User: The target is the regulatory protein RecX from Dialister.

Target sequence: MNYRPQSEYELRTKLARKGYDPDEIGKVMDKLRHYGYLNDSELADDLFVSFRNRKCYGDTYIHQKLKSRGLHTNKHLTAEEEIDIAVSLLEEKVRIKPELLINYRKAAAFLLRRGLSQSAVMTALREVRTFEYED

Starting binder: SYLDRKVRDMKRIAYGAVKLMARRGRDEEEAIEKAKEYVARFVESLAENGMSEEDVEELRRRFKELLKDPKFMEELKRRIKKEKEKHQ

The two are predicted to dock like this:
């Protein structure tokens, strides 16, 4: 049994690939919406909350993942949430790559790839950076 | 020299590690132990990336000497204390 709810976009795409014409697909979508089996707005919000709770992804990444499924939400991470995520990700990654504590460019690239804003990345790196002084 | 630069990197990693641990609520003893773990992991990664066993052994020896250096250890403690004061 498939545990994953589908967006309208995903279901339309699946049905089109099986050879149903647009009119047949439209009638199926209308029926599923009327009986409450499709609710893209609720799905998008639930997925956003799920991503946020994992604390592994920036706002841009989350919205890109939703968009790839044909979904949109008005929910966004705050700047403070993104900073917390950035610091947490860096703490976890330095356990296996401690040179990130002194390699600013690699640390920034790692965090930016997670979809965190540049300002959140710079703030997080400033909080953990120690290369201001020579011994 | 090449090894002198790596020792400087080891010191800087230790400084960053204790700052990060202090920010995350660890006490002084925990922060210092984590810094040792991170430096050891850094040296291990140098071996994985092709540094000779001879040079790796020398870096480990130098770090053990650093841990006996009261100036270095007091600097770690100073940085931990300073960081904890910021987050009250």
């Amino acid at each position: 049994m498939n545990y994953r709810p589908q967006s309208e976009y995903e279901l339309r795409t699946k049905l089109a690939r099986k050879g149903y014409d647009p009119d047949e697909i439209g009638k199926v979508m209308d029926k599923l919406r009327h009986y409450g089996y499709l609710n893209d707005s609720e799905l998008a919000d639930d997925l956003f909350v799920s991503f946020r709770n994992r604390k592994c992804y920036g706002d841009t990444y989350i919205h890109q993942k939703l968009k790839s499924r044909g979904l949109h939400t008005n929910k966004h991470l705050t700047a403070e949430e993104e900073i917390d995520i950035a610091v947490s990700l860096l703490e976890e990654k330095v356990r296996i790559k401690p040179e990130l504590l002194i390699n600013y460019r690699k640390a920034a690239a790692f965090l930016l790839r997670r979809g965190l804003s540049q300002s959140a990345v710079m703030t997080a790196l400033r909080e953990v950076r120690t290369f201001e002084y020579e011994d | 020299s090449y090894l002198d630069r790596k020792v400087r990197d080891m010191k800087r990693i230790a400084y960053g590690a204790v700052k990060l641990m202090a920010r995350r609520g660890r006490d002084e003893e925990e922060a210092i132990e984590k810094a040792k773990e991170y430096v050891a992991r850094f040296v291990e990664s140098l071996a994985e990336n092709g540094m000779s066993e001879e040079d790796v052994e020398e870096l480990r020896r130098r770090f053990k000497e650093l841990l006996k250096d009261p100036k270095f250890m007091e600097e770690l403690k100073r940085r931990i204390k300073k960081e904890k004061e910021k987050h009250q």

Reply: All structures and outcomes here are model predictions, untested by experiment.

User: Step 1 makes Gly16Ser and Glu83Met in the binder. Gly16 grazes target Leu101 and Val128; Glu83 has no lasting contact. Is this a stronger or weaker candidate?

Reply: Stronger, by prediction, so it becomes the parent for further replacements. Ser16 rests against target Leu101 and hydrogen-bonds to Thr130 and the Val128 backbone, while Met83 meets target Glu127. Binder Arg23 gains salt bridges to target Glu80 and Asp84. Either replacement could be responsible.

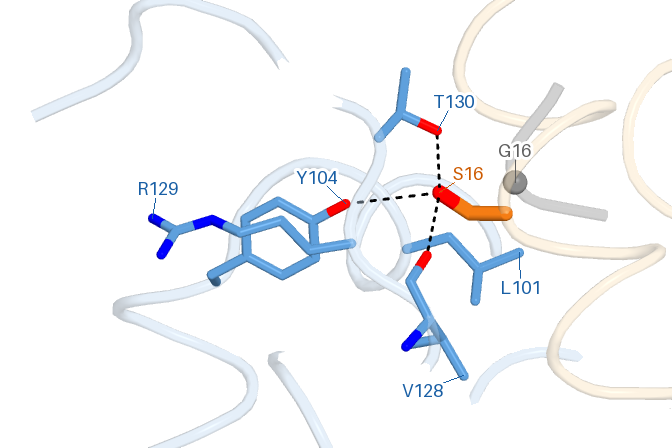
Gly16Ser near target Leu101, Val128 and Thr130, with the old residue gray, the new orange and the target blue. Here and below, any dashes link polar atoms that lie close in one sampled model; the text goes by what most predictions agree on, which may be fewer bonds.

User: Step 2 is Ser16Thr, Met21Tyr and Arg26Gln. Met21 touches target Glu91, which Arg26 salt-bridges. How is binding affected?

Reply: Negatively, the predictions say. Thr16 still hydrogen-bonds and Tyr21 still touches Glu91, but Gln26 loses contact. That loss, or branching at position 16, may be the cost.

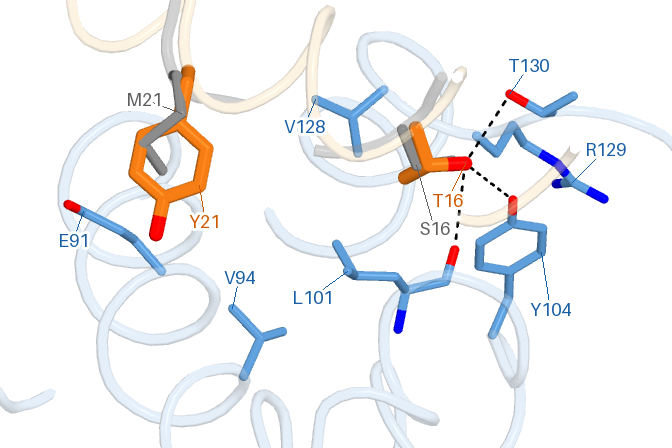
Ser16Thr and Met21Tyr near target Glu91, Leu101 and Thr130.

User: Step 3 is Ser16Asn, Arg23Lys and Arg24Tyr. Arg23 salt-bridges target Glu80, Asp84 and Glu127; Arg24 pairs with Glu91. Is the complex more or less stable?

Reply: Less stable, as modelled. Of those bridges only the one to Glu127 survives, which probably matters on this acidic surface.

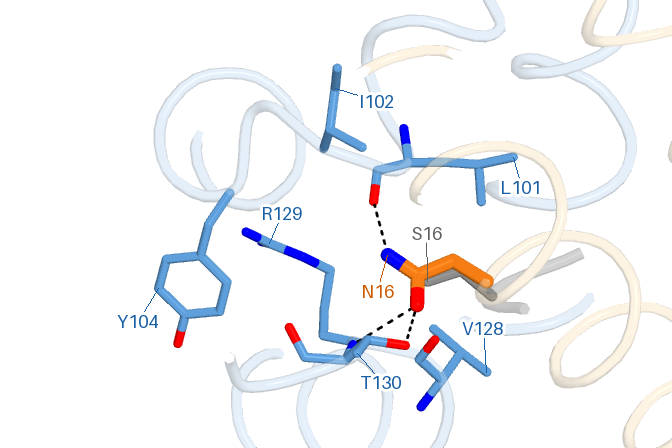
Ser16Asn near target Leu101, Arg129 and Thr130.

User: Step 4 is Asp9Glu and Ala47His. Asp9 touches target Ile102; Ala47 has no steady partner. Stronger or weaker?

Reply: Neither; it is predicted to be equivalent, so the parent stays. Glu9 keeps the same contact and His47 adds none.

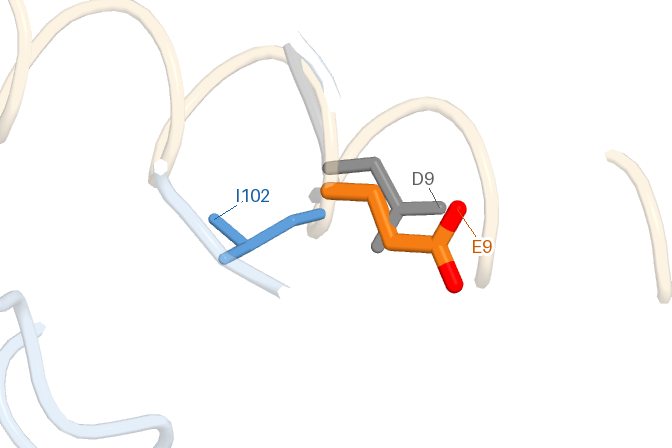
Asp9Glu beside target Ile102.

User: Step 5, Met51Leu and Glu54Lys, changes residues outside the interface. How is binding affected?

Reply: It isn't, really, in the model. Neither new side chain engages the target.

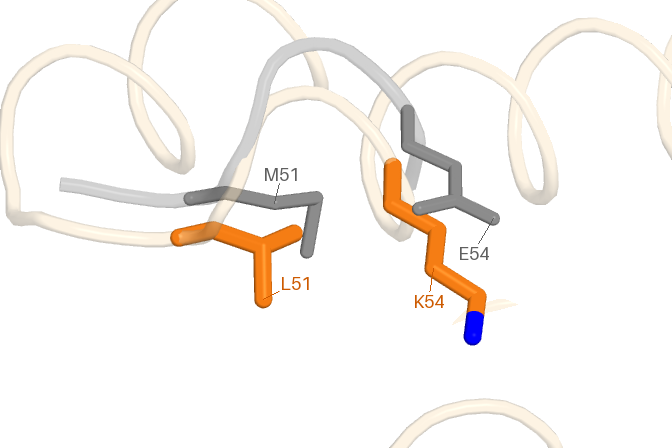
Met51Leu and Glu54Lys, with no target residue close enough to draw.

User: Step 6 makes Asp9Leu and Ser16Asn, beside target Ile102 and Leu101. More or less stable?

Reply: About equally stable, by prediction. Leu9 keeps Ile102, and Asn16 bonds to the Leu101 backbone in place of serine's partners. Asparagine seems tolerable, pointing to the arginine replacements in step 3.

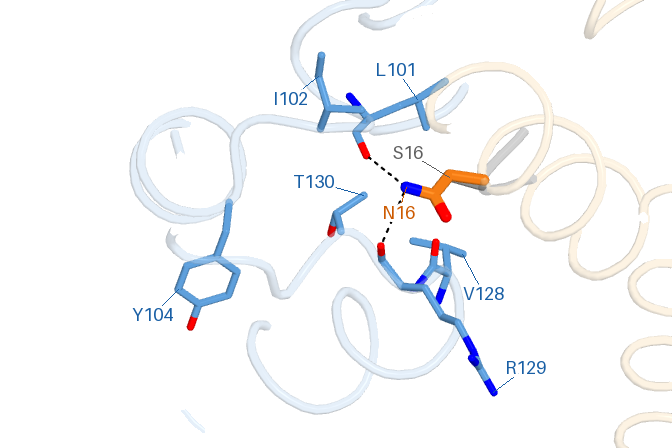
Ser16Asn near target Leu101, Val128 and Arg129.

User: Step 7 is Arg23Lys, Tyr38Phe and Arg41Asn. Tyr38 lies against target Val94 and Arg95; Arg41 bonds to the target's Ile96 backbone. Stronger or weaker?

Reply: Far weaker, as computed, and the binder shifts. Lys23 misses Glu80 and Asp84, Phe38 leaves Val94, and Asn41 bonds to the Arg95 backbone instead. These changes may compound one another.

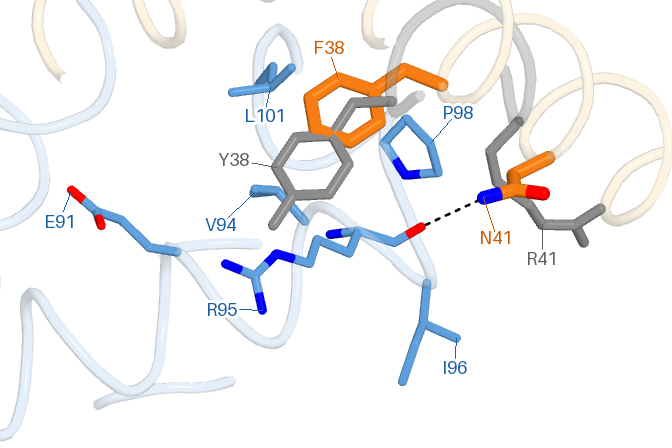
Tyr38Phe and Arg41Asn near target Val94, Arg95 and Pro98.

User: Step 8 is Asp9Lys and Arg12Gln. Both old residues touch target Ile102, and Arg12 also contacts Thr130. What happens to binding?

Reply: Little change is predicted. Both new residues retain Ile102, suggesting that charge matters little here.

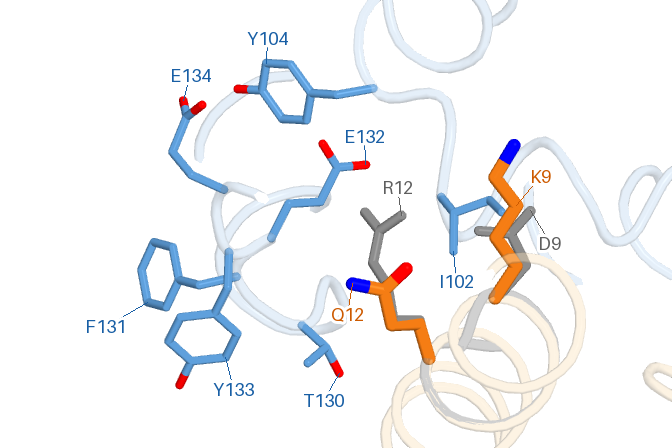
Arg12Gln and Asp9Lys near target Ile102 and Thr130.

User: Step 9 is Arg12Glu, Ala17Met and Tyr38His. Ala17 only brushes target Leu101. More or less stable?

Reply: About equally stable, as modelled. Glu12 nearly disengages, Met17 reaches target Val94 and Leu101, and His38 keeps tyrosine's contacts. Gains may offset losses.

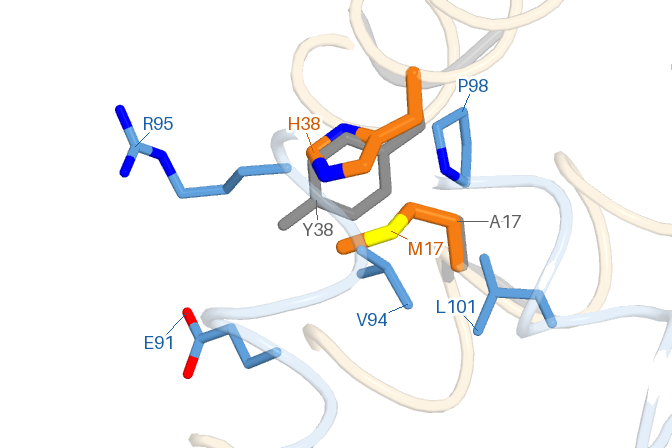
Tyr38His and Ala17Met near target Val94, Arg95 and Leu101.

User: Step 10 combines Ser16Asn and Tyr38Trp with Arg23Glu, where arginine faces the target's acidic patch. Stronger or weaker?

Reply: Weaker, by prediction. Trp38 keeps its neighbours, but Glu23 loses the salt bridges and puts negative charge beside target Glu127, the likeliest cause.

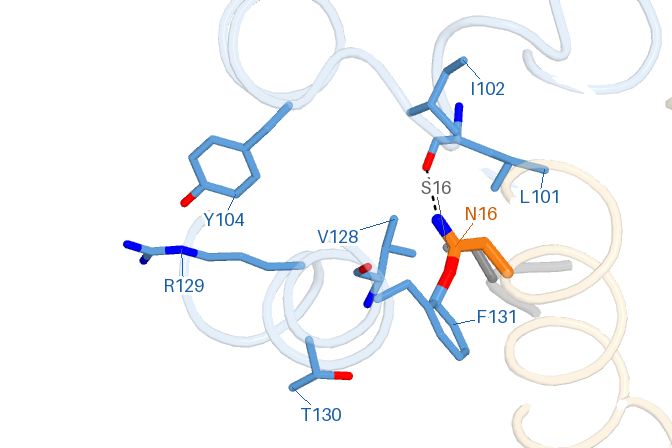
Ser16Asn near target Leu101 and Val128.

User: Step 11 is Ser16Ala and Lys19Leu. Lys19 touches target Val128 and bonds to the backbone on either side. How is binding affected?

Reply: Hardly at all, in the model. Ala16 and Leu19 keep their packing without the hydrogen bonds, so those bonds appear dispensable.

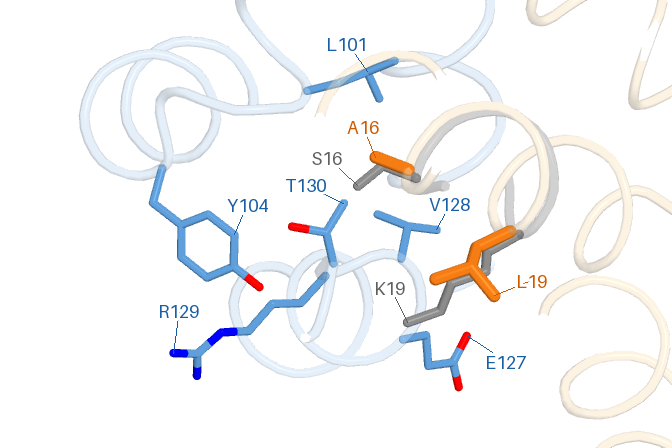
Ser16Ala and Lys19Leu near target Leu101 and Val128.

User: Step 12, Asp9Glu and Arg12Asn, changes the pair touching target Ile102. More or less stable?

Reply: Predicted stability is about equal. Glu9 keeps Ile102, while Asn12 touches only target Thr130. Both positions again look permissive.

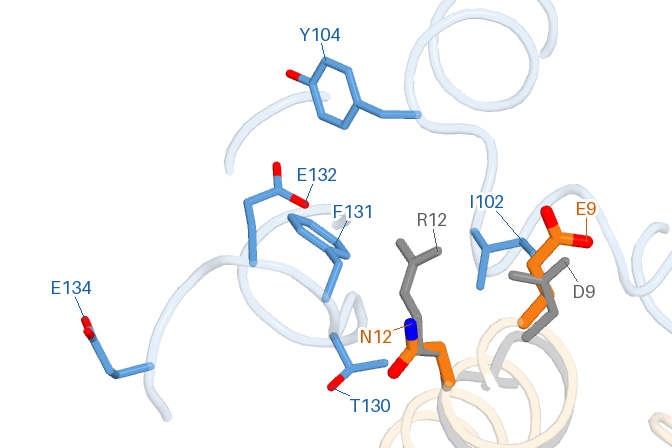
Arg12Asn and Asp9Glu near target Ile102 and Thr130.

User: Step 13 is Arg12Trp and Leu20Tyr. Leu20 nestles among target Val87, Glu91 and Val128. Stronger or weaker?

Reply: Far weaker, as computed, with the binder displaced. Trp12 moves to target Phe131; Tyr20 hydrogen-bonds to Glu91 but leaves Val87. A bulky, polar-tipped ring may fit this largely nonpolar site poorly, though Trp12 could contribute.

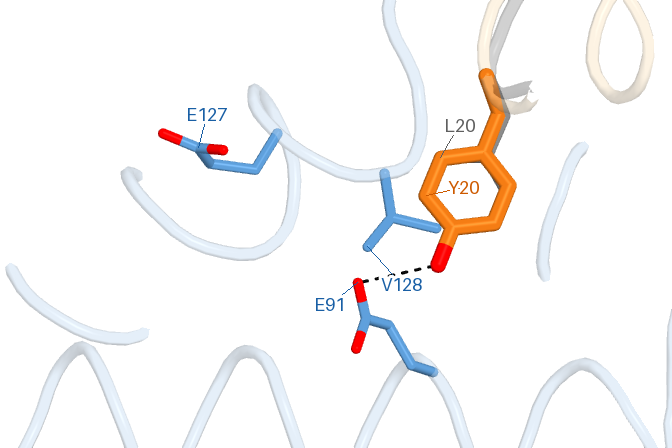
Leu20Tyr near target Glu91 and Val128, with the old binder overlaid on the new pose.

User: Step 14 alters the same contacts with Arg12Lys and Leu20Phe. How is binding affected?

Reply: Negatively, by prediction. Phe20 touches more of the target, yet binder Arg23 loses target Glu80 and binder Met83 loses Glu127. The ring may disturb nearby contacts, although its effect is not separated from that of Lys12.

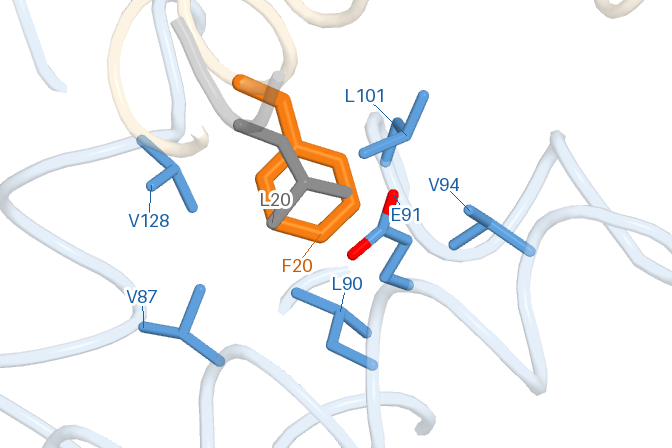
Leu20Phe among target Val87, Leu90, Val94 and Val128.

User: Step 15 is Tyr15Met and Arg23Tyr. Tyr15 touches target Thr130, and Arg23 spans the acidic patch. More or less stable?

Reply: About equally stable, as modelled. Met15 keeps Thr130. Tyr23 hydrogen-bonds to target Asp84 and lies against Val87 and Glu127, perhaps making up for the salt bridges.

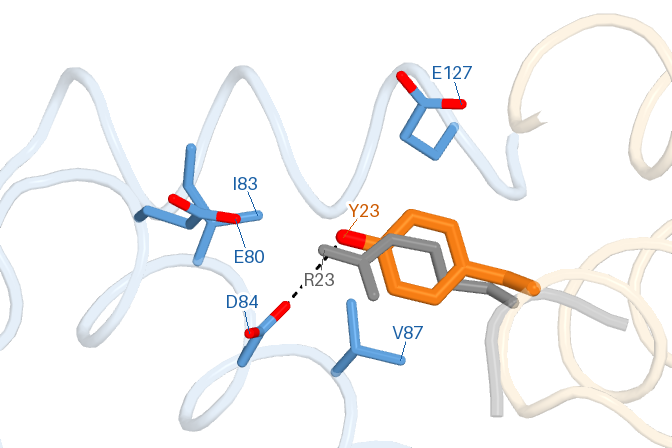
Arg23Tyr near target Asp84, Val87 and Glu127.

User: Step 16 is Ser16Gln and Lys86His. Ser16 bonds to target Val128 and Thr130; Lys86 grazes Glu127. Stronger or weaker?

Reply: Far weaker, the predictions say. Gln16 loses the hydrogen bonds, and His86 has no lasting contact. Since alanine manages without those bonds, glutamine's length is a likelier problem, though His86 may share the blame.

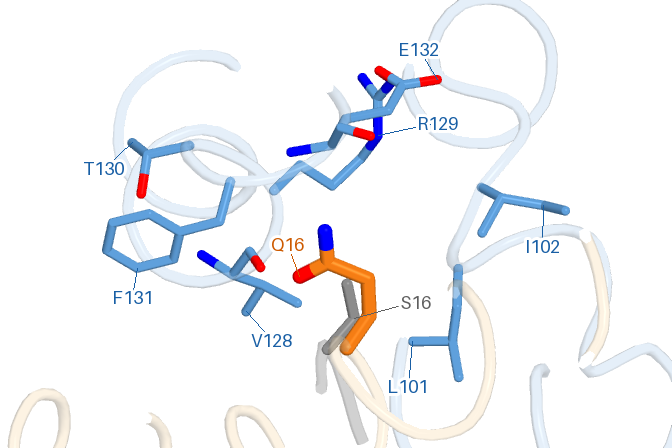
Ser16Gln near target Leu101, Val128 and Thr130.

User: Step 17 is Met21Leu, Arg26Tyr and Glu75Lys. Met21 and Arg26 contact target Glu91, with Arg26 also near target Arg95; Glu75 has no steady partner. How is binding affected?

Reply: Positively, by prediction, and this becomes the parent. Leu21 and Tyr26 both touch Glu91, Tyr26 with a hydrogen bond, and Lys75 bonds to the backbone of target Asp135. Relieving repulsion from Arg95 and reaching the target's acidic tail may both help.

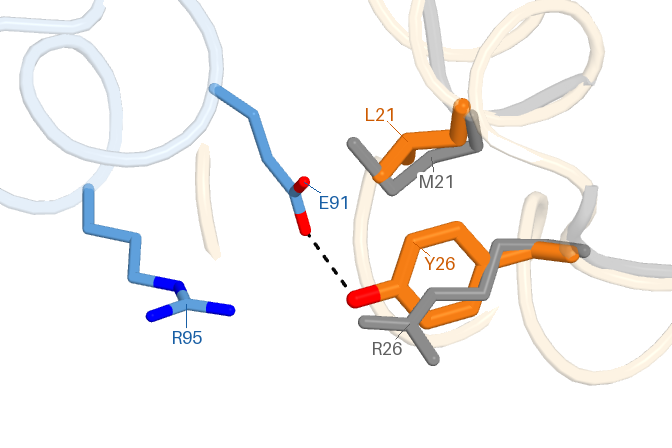
Arg26Tyr and Met21Leu near target Glu91 and Arg95.

User: Step 18 is Tyr15Asn, Arg41Tyr and Phe42Ile. Tyr15 now contacts target Thr130 and Asp135; the other two cover target Ile96, Pro98 and Glu99. More or less stable?

Reply: Less stable, as computed. Tyr41 and Ile42 keep those partners, but Asn15 loses Asp135, and binder Arg12 and Ser16 lose hydrogen bonding to Thr130. A looser hold on the tail may explain it.

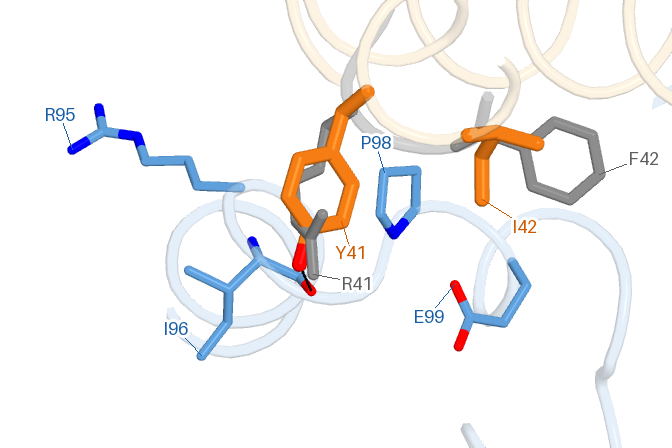
Arg41Tyr and Phe42Ile near target Ile96, Pro98 and Glu99.

User: Step 19 is Asp9Asn, Leu20Tyr and Arg23Asn. The old residues meet target Ile102, the nonpolar site and the acidic patch, respectively. Stronger or weaker?

Reply: Far weaker, by prediction, and the binder moves. Asn9 keeps its contact, but Tyr20 loses target Val87 and Leu90, and Asn23 forms no salt bridges. Disrupting these neighbouring sites together is probably the cause.

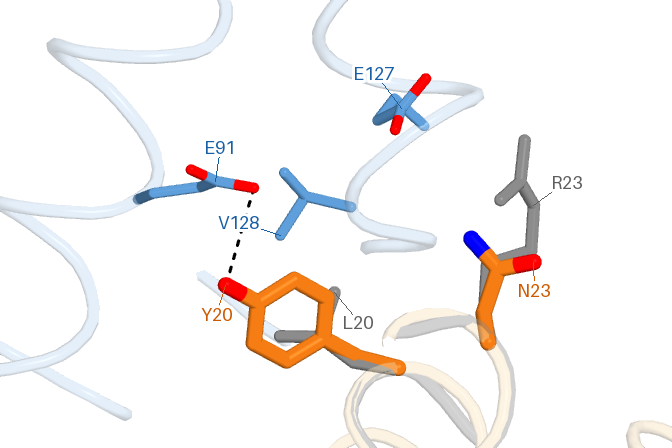
Leu20Tyr and Arg23Asn near target Glu91, Glu127 and Val128, with the old binder overlaid on the new pose.

User: Which design is best overall?

Reply: The one from step 17, predicted to be far better than the start. It carries Gly16Ser, Met21Leu, Arg26Tyr, Glu75Lys and Glu83Met.

Final binder: SYLDRKVRDMKRIAYSAVKLLARRGYDEEEAIEKAKEYVARFVESLAENGMSEEDVEELRRRFKELLKDPKFMEKLKRRIKKMKEKHQ

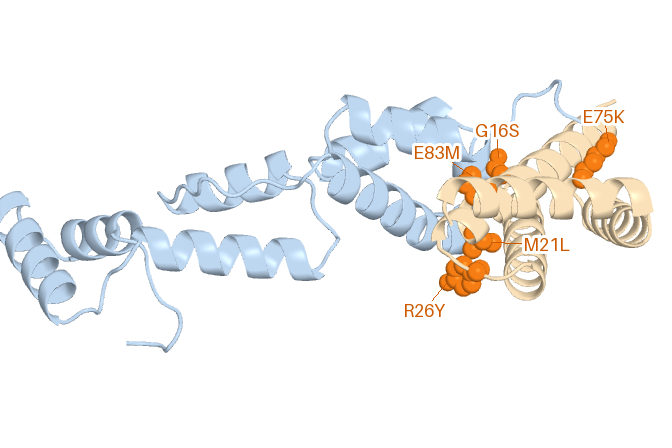
The final complex, with the target pale blue, the binder pale orange and the changed side chains as orange spheres.

User: What does this target want from a binder?

Reply: The predictions favor an interface built on the binder's first helix, though replacements come in groups, so individual roles are inferred. Position 20 suits leucine, against target Val87, Leu90 and Val128. Position 16 suits a small residue, with serine favored and alanine or asparagine tolerated. Arginines at 23 and 24 complement the target's acidic residues, although tyrosine can serve at 23.

Around that core, binder Tyr38, Arg41 and Phe42 cover the target's stretch from Val94 to Glu99. Binder Leu21 and Tyr26 meet target Glu91, binder Met83 meets Glu127, and binder Tyr15 and Lys75 hold the tail at Asp135. Binder position 9 accepts varied side chains, and 12 accepts several polar ones.

The predictions argue against aromatic rings at 20, glutamine and perhaps threonine at 16, and glutamate, asparagine or even lysine at 23.